# Replacements in an antibody Fv against a phage tail assembly protein

The target was a phage tail assembly protein, or possibly one domain of it: MKHEVIINNKKYEMPKMDVDTYMEYLEIRDDIMGTEKKNGLYTAAQFRKMMDCICMVYGNQFTVDELKDKDTGLGVAAIIMEFASIETSLGDEVNAKVEKLQENFSNGK

The starting Fv had these VH and VL chains: VH: EVQLVESGGGLVQPGGSLRLSCAASGFILGYSLIHWVRQAPGKGLEWVASIFTHDPFTYYADSVKGRFTISADTSKNTAYLQMNSLRAEDTAVYYCARDYNGIDMAYWGQGTLVTVSS VL: DIQMTQSPSSLSASVGDRVTITCRASQSNNIFVAWYQQKPGKAPKLLIYSNDNLASGVPSRFSGSRSGTDFTLTISSLQPEDFATYYCQQHSIPPYTFGQGTKVEIK

Structure prediction before any mutation:
Amino acid sequence: MKHEVIINNKKYEMPKMDVDTYMEYLEIRDDIMGTEKKNGLYTAAQFRKMMDCICMVYGNQFTVDELKDKDTGLGVAAIIMEFASIETSLGDEVNAKVEKLQENFSNGK
Amino acid sequence: EVQLVESGGGLVQPGGSLRLSCAASGFILGYSLIHWVRQAPGKGLEWVASIFTHDPFTYYADSVKGRFTISADTSKNTAYLQMNSLRAEDTAVYYCARDYNGIDMAYWGQGTLVTVSS
Amino acid sequence: DIQMTQSPSSLSASVGDRVTITCRASQSNNIFVAWYQQKPGKAPKLLIYSNDNLASGVPSRFSGSRSGTDFTLTISSLQPEDFATYYCQQHSIPPYTFGQGTKVEIK
Repeated sequence: MKHEVIINNKKYEMPKMDVDTYMEYLEIRDDIMGTEKKNGLYTAAQFRKMMDCICMVYGNQFTVDELKDKDTGLGVAAIIMEFASIETSLGDEVNAKVEKLQENFSNGK
Repeated sequence: EVQLVESGGGLVQPGGSLRLSCAASGFILGYSLIHWVRQAPGKGLEWVASIFTHDPFTYYADSVKGRFTISADTSKNTAYLQMNSLRAEDTAVYYCARDYNGIDMAYWGQGTLVTVSS
Repeated sequence: DIQMTQSPSSLSASVGDRVTITCRASQSNNIFVAWYQQKPGKAPKLLIYSNDNLASGVPSRFSGSRSGTDFTLTISSLQPEDFATYYCQQHSIPPYTFGQGTKVEIK
């Protein structure tokens, strides 16, 4: 999964997430999961939180209005996928540290 | 070393069920995007299902919706594909694959053969 | 759903030839395409991700490009080990559709 998005023919890359951004992302994610989606669909309130969260984790390089623009932004499915993909950025960072720890144990014999 | 190892394939009658496993090693499965991709004998690749392993956002091909369920057990570092109401057209080698660091399906298992036949 | 139409379905070429394989997407917005090589009895191998990025360990004779809804895999000088079937895939939104494949045979 990519940590980048194209809006209005401009590519934006997700910056490394700082602790405050990560904590806010967790709060939004837990809120969305705790309210459960209705019959496989998110509520309008949940969808707004997804868009806000995407903008935040991208360092506010674009606005919600730019993100959702019908002509130059992302569609509903792409927005949901982009929100879902945020956890893989965290997983990639964790797994990079796991690889380093495994190397250090091998070399530290 | 990152590895994905599929298991659970075999011969099954139409209408039957199988559960495929994708055992991960060399990485922590949580917070990952995992896929199942199948290939019928002599045919092309077909995407089947995907899961984000923590929040379990799940996605399915129309051909398997309602019959297949993708899941993950992060405590066992393993993803699963529960296949119900199997049909002859589900006969294929089933691969699991993983995205890594923005790289699409960077890691693939060796595949497991599922044969659905009377 | 995004459809990926791959062409040609097969081709024959000589060692040293330039080979071009094309996928056309049914939509143009925010599409990232990956390219895979598959040899008989083996799992697919990623060659190109995000339209034009070379995967680790893949020879530089492989390249990817995009023009509108047309996505292209190019092998600049075909080698004997490049005998394989090649697949494109859109990997932006589900369904993550593959192209039909292109079998590359050496004359």

Numbering runs sequentially along each chain, and residues without a VH or VL prefix belong to the target. All structures were predicted, and all binding changes were computed from them rather than measured.

The site combined a helical face, including target M81, A84 and E87, with the target's N-terminal strands and nearby loops. At the start, VH F52 lay against M81, A84, S85 and T88, while VL F32 rested on E4 and I6.

## VH I28→S + VH Y31→Q + VH H54→S + VL N30→V

Together, these replacements weakened the modelled interaction. Originally, the backbones of VH I28 and VH H54 hydrogen-bonded to target N95 and E87 respectively, VH Y31 leaned on E87, and VL N30 met L74. The mutant could not be placed reliably, and no single replacement could be blamed. The start remained the running best.

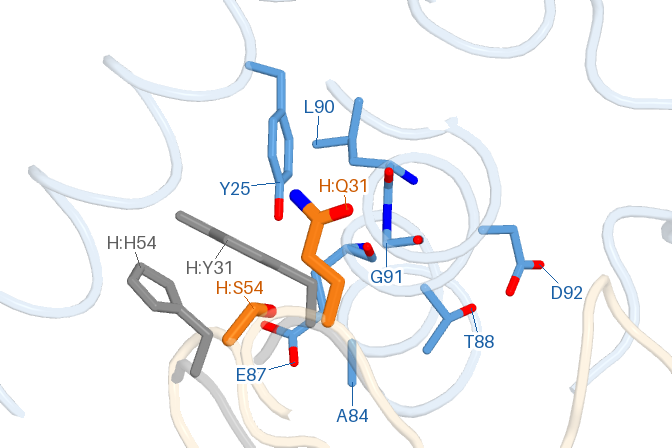
VH Y31→Q + VH H54→S, overlaid on the earlier pose near target A84, E87 and T88, with old side chains gray, new ones orange and target residues blue. Each close-up shows one of several predicted models, with close polar atoms joined by dashes; some don't hold up in repeat predictions, and the text doesn't count them.

## VL Y96→F

VL Y96→F, in CDR-L3, was predicted to improve binding and was carried forward. Tyrosine had only grazed target M1 and M81, whereas phenylalanine settled against M81. Without its polar hydroxyl, the ring probably suited the hydrophobic methionine better.

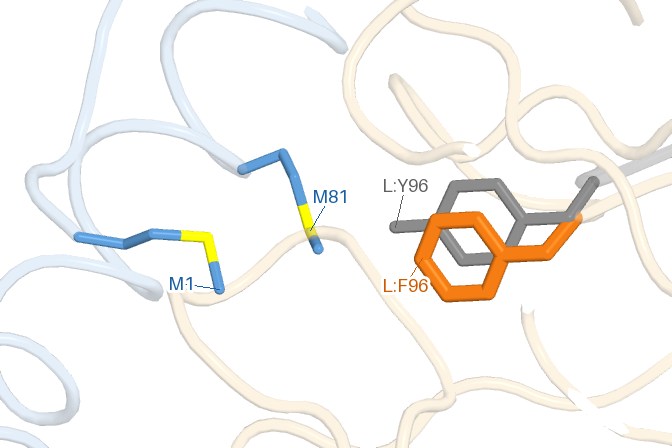
VL Y96→F beside target M1 and M81.

## VL A55→E

The modelled interaction became far weaker with VL A55→E, which was discarded. This CDR-L2 alanine had no consistent target contact, and the mutant's pose was uncertain, so contacts did not explain the loss.

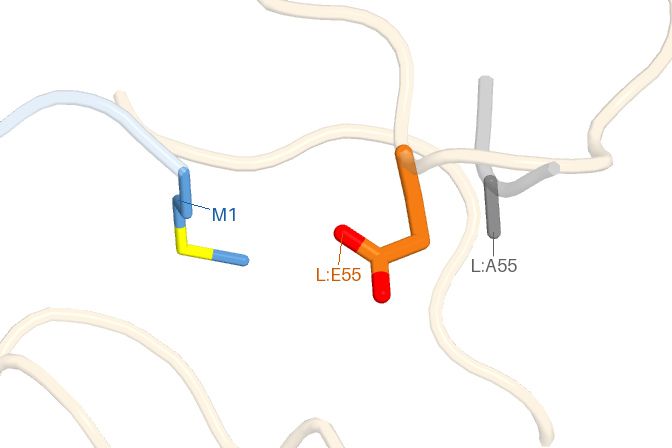
VL A55→E near target M1.

## VH P56→E

Predicted binding hardly changed with VH P56→E in CDR-H2, and proline stayed. Neither residue steadily engaged the target. Elsewhere, the VH T53 backbone gained a hydrogen bond to target E87 and VH D55 packed against R29, perhaps offsetting a lost salt bridge between VH R98 and E99.

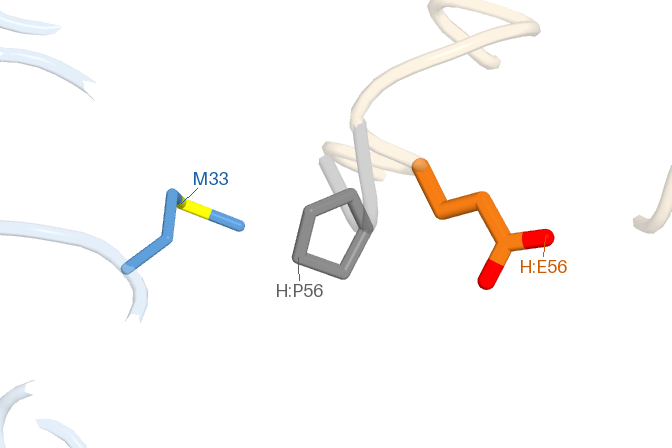
VH P56→E near target M33.

## VL Y49→L

VL Y49→L was predicted to impair binding severely and was dropped. The framework tyrosine had no persistent target contact in the running best, yet the mutant lacked a reliable pose. The ring may have supported neighbouring loops, though the contacts could not establish this.

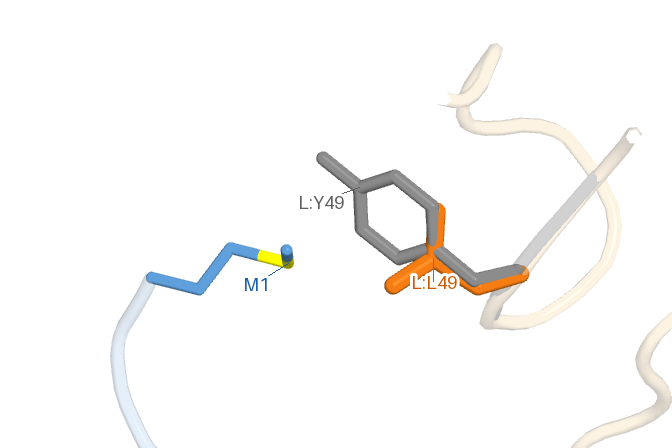
VL Y49→L, overlaid on the earlier pose near target M1.

## VH D55→F

With VH D55→F, the modelled interaction grew stronger, giving a new running best. The CDR-H2 aspartate had formed a salt bridge with target R29 and bonded through its backbone to E87, but also sat near E87's like charge. Phenylalanine instead nestled against R29, M33, F83 and A84. Added hydrophobic contact and relief from repulsion plausibly outweighed the lost bonds. Other contacts shifted too, with VH R98 gaining a salt bridge to D92.

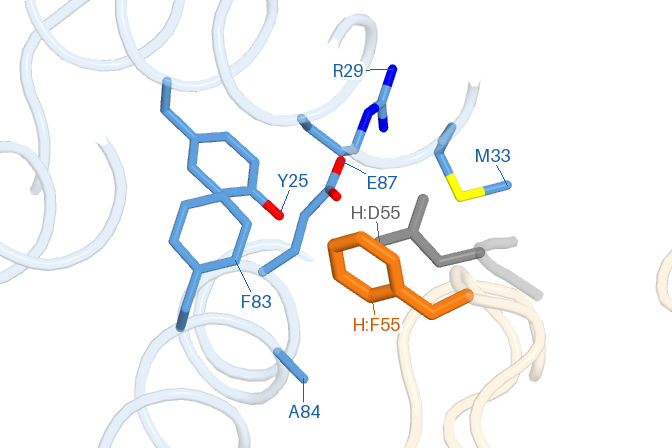
VH D55→F among target R29, M33, F83, A84 and E87.

## VL D52→N

VL D52→N in CDR-L2 weakened the modelled interaction and was not kept. A salt bridge to target K11 became a hydrogen bond, while VL N30 lost contacts with I7 and N9, and VL Y49 with M1. Since aspartate and asparagine have similar shapes, the charge probably mattered.

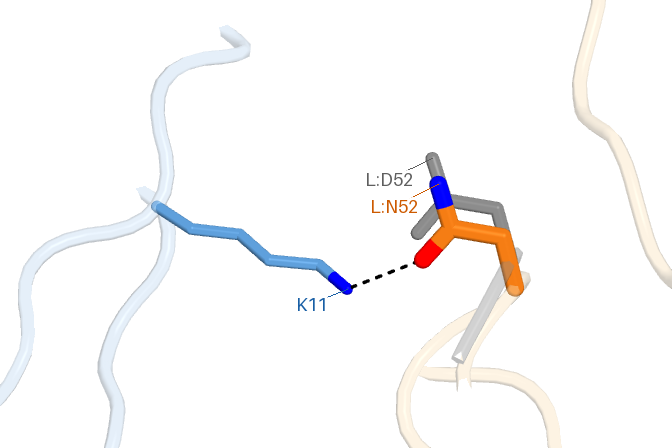
VL D52→N beside target K11.

## VL Y49→F

Predicted binding was impaired by VL Y49→F, so tyrosine stayed. In this running best the tyrosine lay against target M1, and phenylalanine did likewise, but VL N53 lost its hydrogen bonds to E4 and K11. Taken with the leucine mutant, this suggested that both ring and hydroxyl helped organise the region.

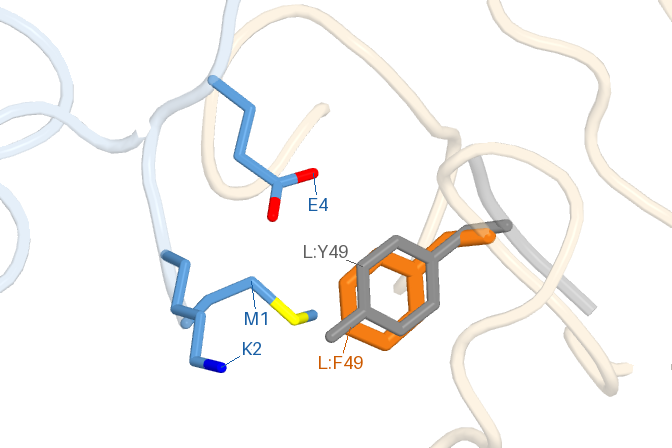
VL Y49→F near target M1, K2 and E4.

## VL N30→F

VL N30→F made the modelled interaction much weaker and was rejected. By now, this CDR-L1 asparagine touched target I6, I7 and L74 and hydrogen-bonded to the backbones of N8, N9, T72 and G73. Phenylalanine merely brushed G73 and L74. A bulky ring cannot reproduce an amide's hydrogen bonds, which likely accounted for much of the loss.

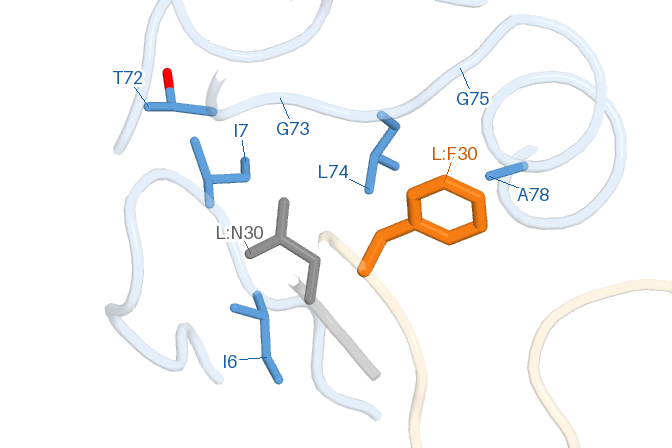
VL N30→F among target I6, I7, T72, G73 and L74.

## VH Y31→S

Binding was predicted to improve with VH Y31→S, which joined the running best. The CDR-H1 tyrosine had rested on target E87 and G91. Serine kept the E87 contact and added a hydrogen bond to it, suggesting that the shorter side chain placed its hydroxyl better for the glutamate.

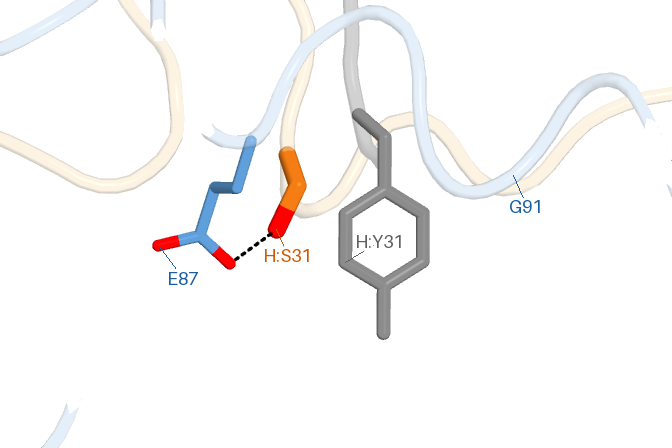
VH Y31→S beside target E87 and G91.

## VH F57→L + VH I103→M + VH D104→I + VL N53→D

This combination strengthened the modelled interaction, and all four replacements were carried forward. In CDR-H2, VH F57 had lain against target Y42, I80 and A84, whereas leucine only skimmed the latter two. In CDR-H3, VH I103→M traded a glancing contact with E4 for packing against M81, while VH D104→I went from brushing M1 to brushing M1 and K2.

In CDR-L2, VL N53→D exchanged hydrogen bonds to E4 and K11 for salt bridges to K2 and K11, despite E4's nearby negative charge. Both the lysine pairing and the methionine contact could have helped, but no mutant isolated either.

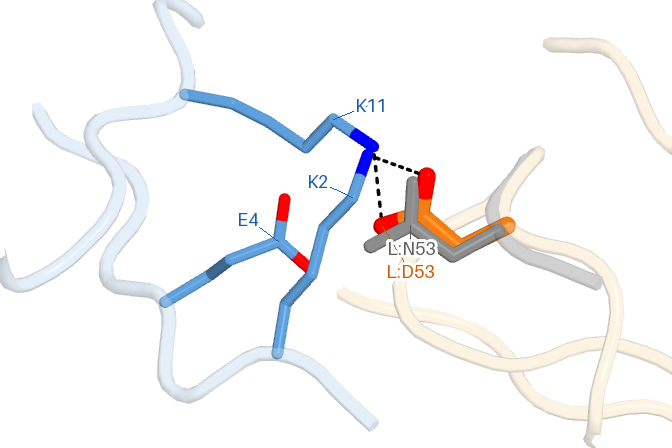
VL N53→D among target K2, E4 and K11.

## VH S32→R

VH S32→R left predicted binding about the same and was not adopted. The CDR-H1 serine had scarcely reached target T88. Arginine formed a salt bridge with D92, but VH H54 lost its M33 contact, possibly cancelling the benefit.

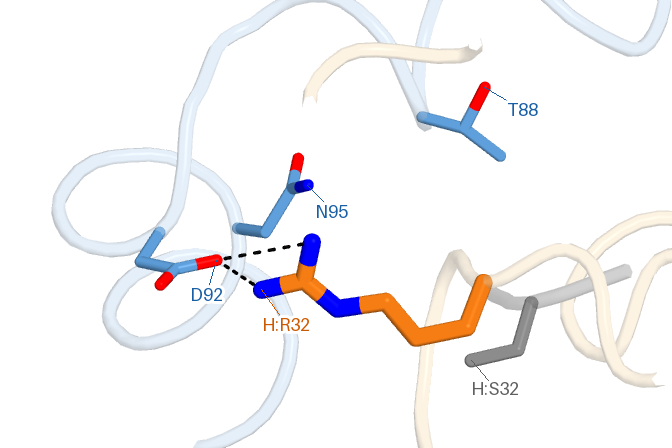
VH S32→R near target T88, D92 and N95.

## VH H54→K

The modelled interaction held roughly steady with VH H54→K, and histidine stayed. Both CDR-H2 residues lay against target M33 and E87. Lysine lacked histidine's hydrogen bond to the A84 backbone and brought positive charge near R29, apparently at little net cost.

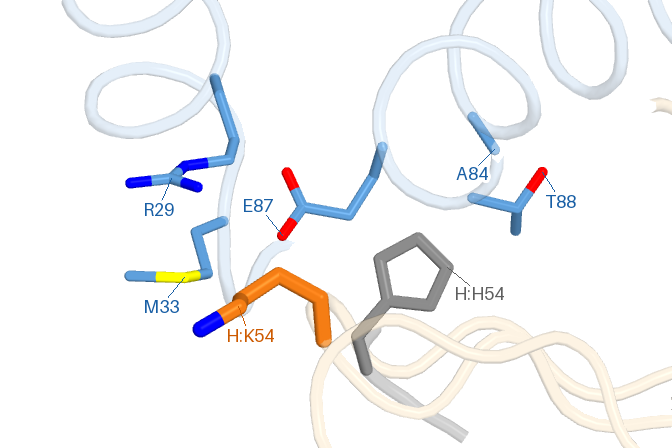
VH H54→K among target R29, M33, A84 and E87.

## VL F32→L

VL F32→L made little difference to predicted binding, leaving the running best unchanged. The CDR-L1 phenylalanine had covered target E4, V5, I6 and K11. Leucine retained I6 and K11, which suggested that a smaller hydrophobic side chain sufficed.

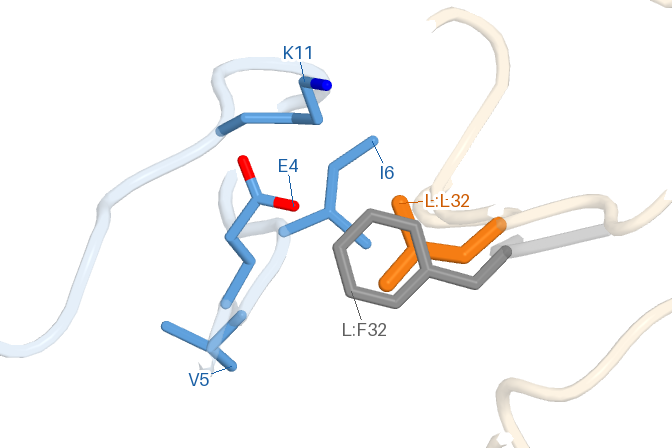
VL F32→L beside target E4, V5, I6 and K11.

## VH N101→S

Predicted binding was essentially unaltered by VH N101→S in CDR-H3, which was not kept. Serine preserved asparagine's hydrogen bond to the target M1 backbone but gave up contact with S89, while VH H54 gained packing against A84. Either small polar residue seemed adequate.

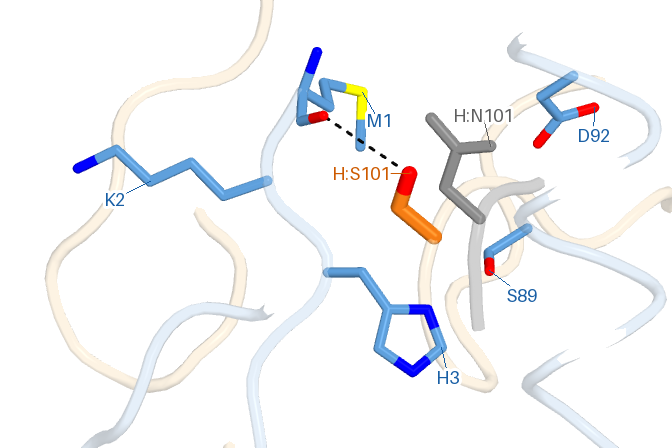
VH N101→S near target M1 and S89.

## VL F32→W

VL F32→W was predicted to impair binding and was set aside. Of phenylalanine's partners, tryptophan retained only target I6, and VL L46 also lost contact with M1. Since leucine was tolerated, the larger ring probably fitted poorly against I6 and K11 together.

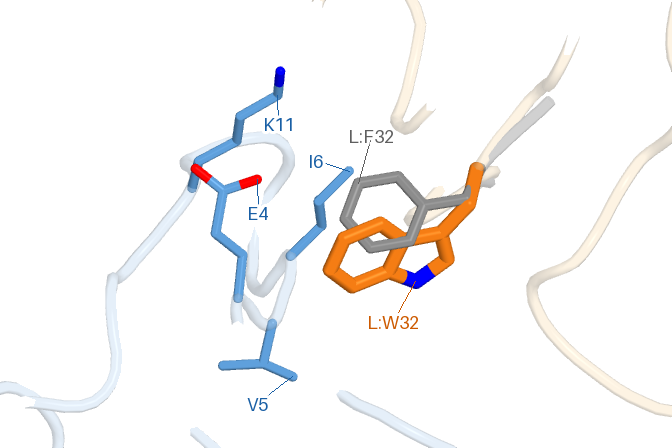
VL F32→W beside target E4, V5, I6 and K11.

## VL S50→F

The modelled interaction got weaker with VL S50→F, so serine remained in CDR-L2. Phenylalanine kept the backbone bond to target K11 and pressed against H3 and E4, but lost serine's hydrogen bond to E4. Covering a carboxylate without offering a polar partner may have been costly, although hydrogen bonds also shifted at VH S31 and VH H54.

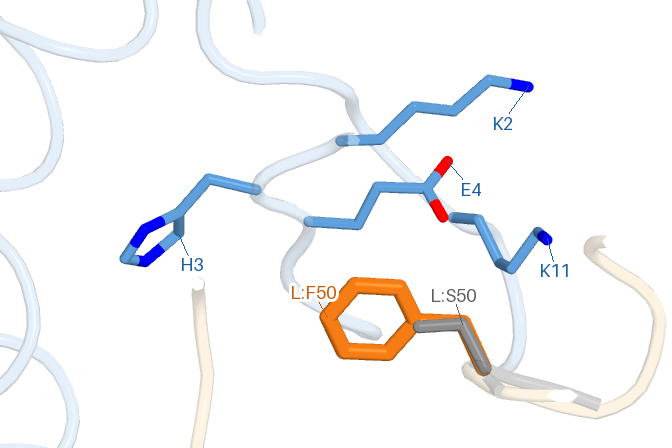
VL S50→F among target K2, H3, E4 and K11.

## The overall best and what the target wants

The overall best carried VH Y31→S + VH D55→F + VH F57→L + VH I103→M + VH D104→I + VL N53→D + VL Y96→F. Its interface was confidently modelled, and its predicted binding was far stronger than the start's.

Its sequence was: VH: EVQLVESGGGLVQPGGSLRLSCAASGFILGSSLIHWVRQAPGKGLEWVASIFTHFPLTYYADSVKGRFTISADTSKNTAYLQMNSLRAEDTAVYYCARDYNGMIMAYWGQGTLVTVSS VL: DIQMTQSPSSLSASVGDRVTITCRASQSNNIFVAWYQQKPGKAPKLLIYSNDDLASGVPSRFSGSRSGTDFTLTISSLQPEDFATYYCQQHSIPPFTFGQGTKVEIK

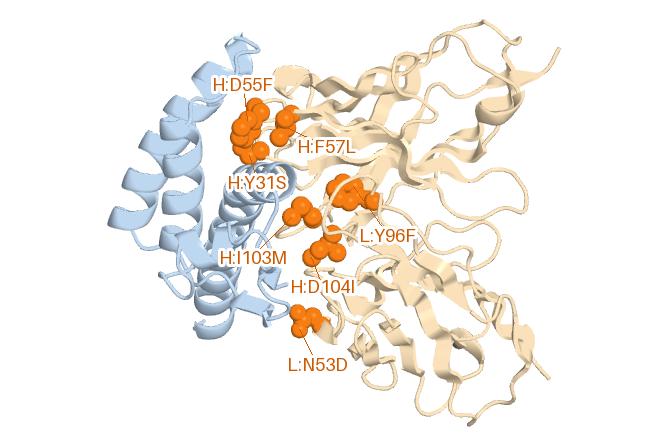
The final complex, with the target pale blue, the binder pale orange and side chains that differ from the start as orange spheres.

On the helical face, the predictions favored hydrophobic side chains: VH F52, VL F96 and possibly VH M103 around target M81, and VH F55 against M33, F83 and A84. Beside E87, they preferred a small hydrogen-bond donor, VH S31.

Around the N-terminal strands, they favored an amide at VL N30 for the target backbone, a small hydroxyl at VL S50 for E4, and negative charge facing K11 at VL D52, perhaps also at VL D53. VL position 32 suited phenylalanine or leucine, and VL position 49 suited tyrosine.

The predictions argued against phenylalanine at VL positions 30 and 50, tryptophan at VL position 32, glutamate at VL position 55, neutralising VL D52, and stripping VL Y49 of its ring or hydroxyl.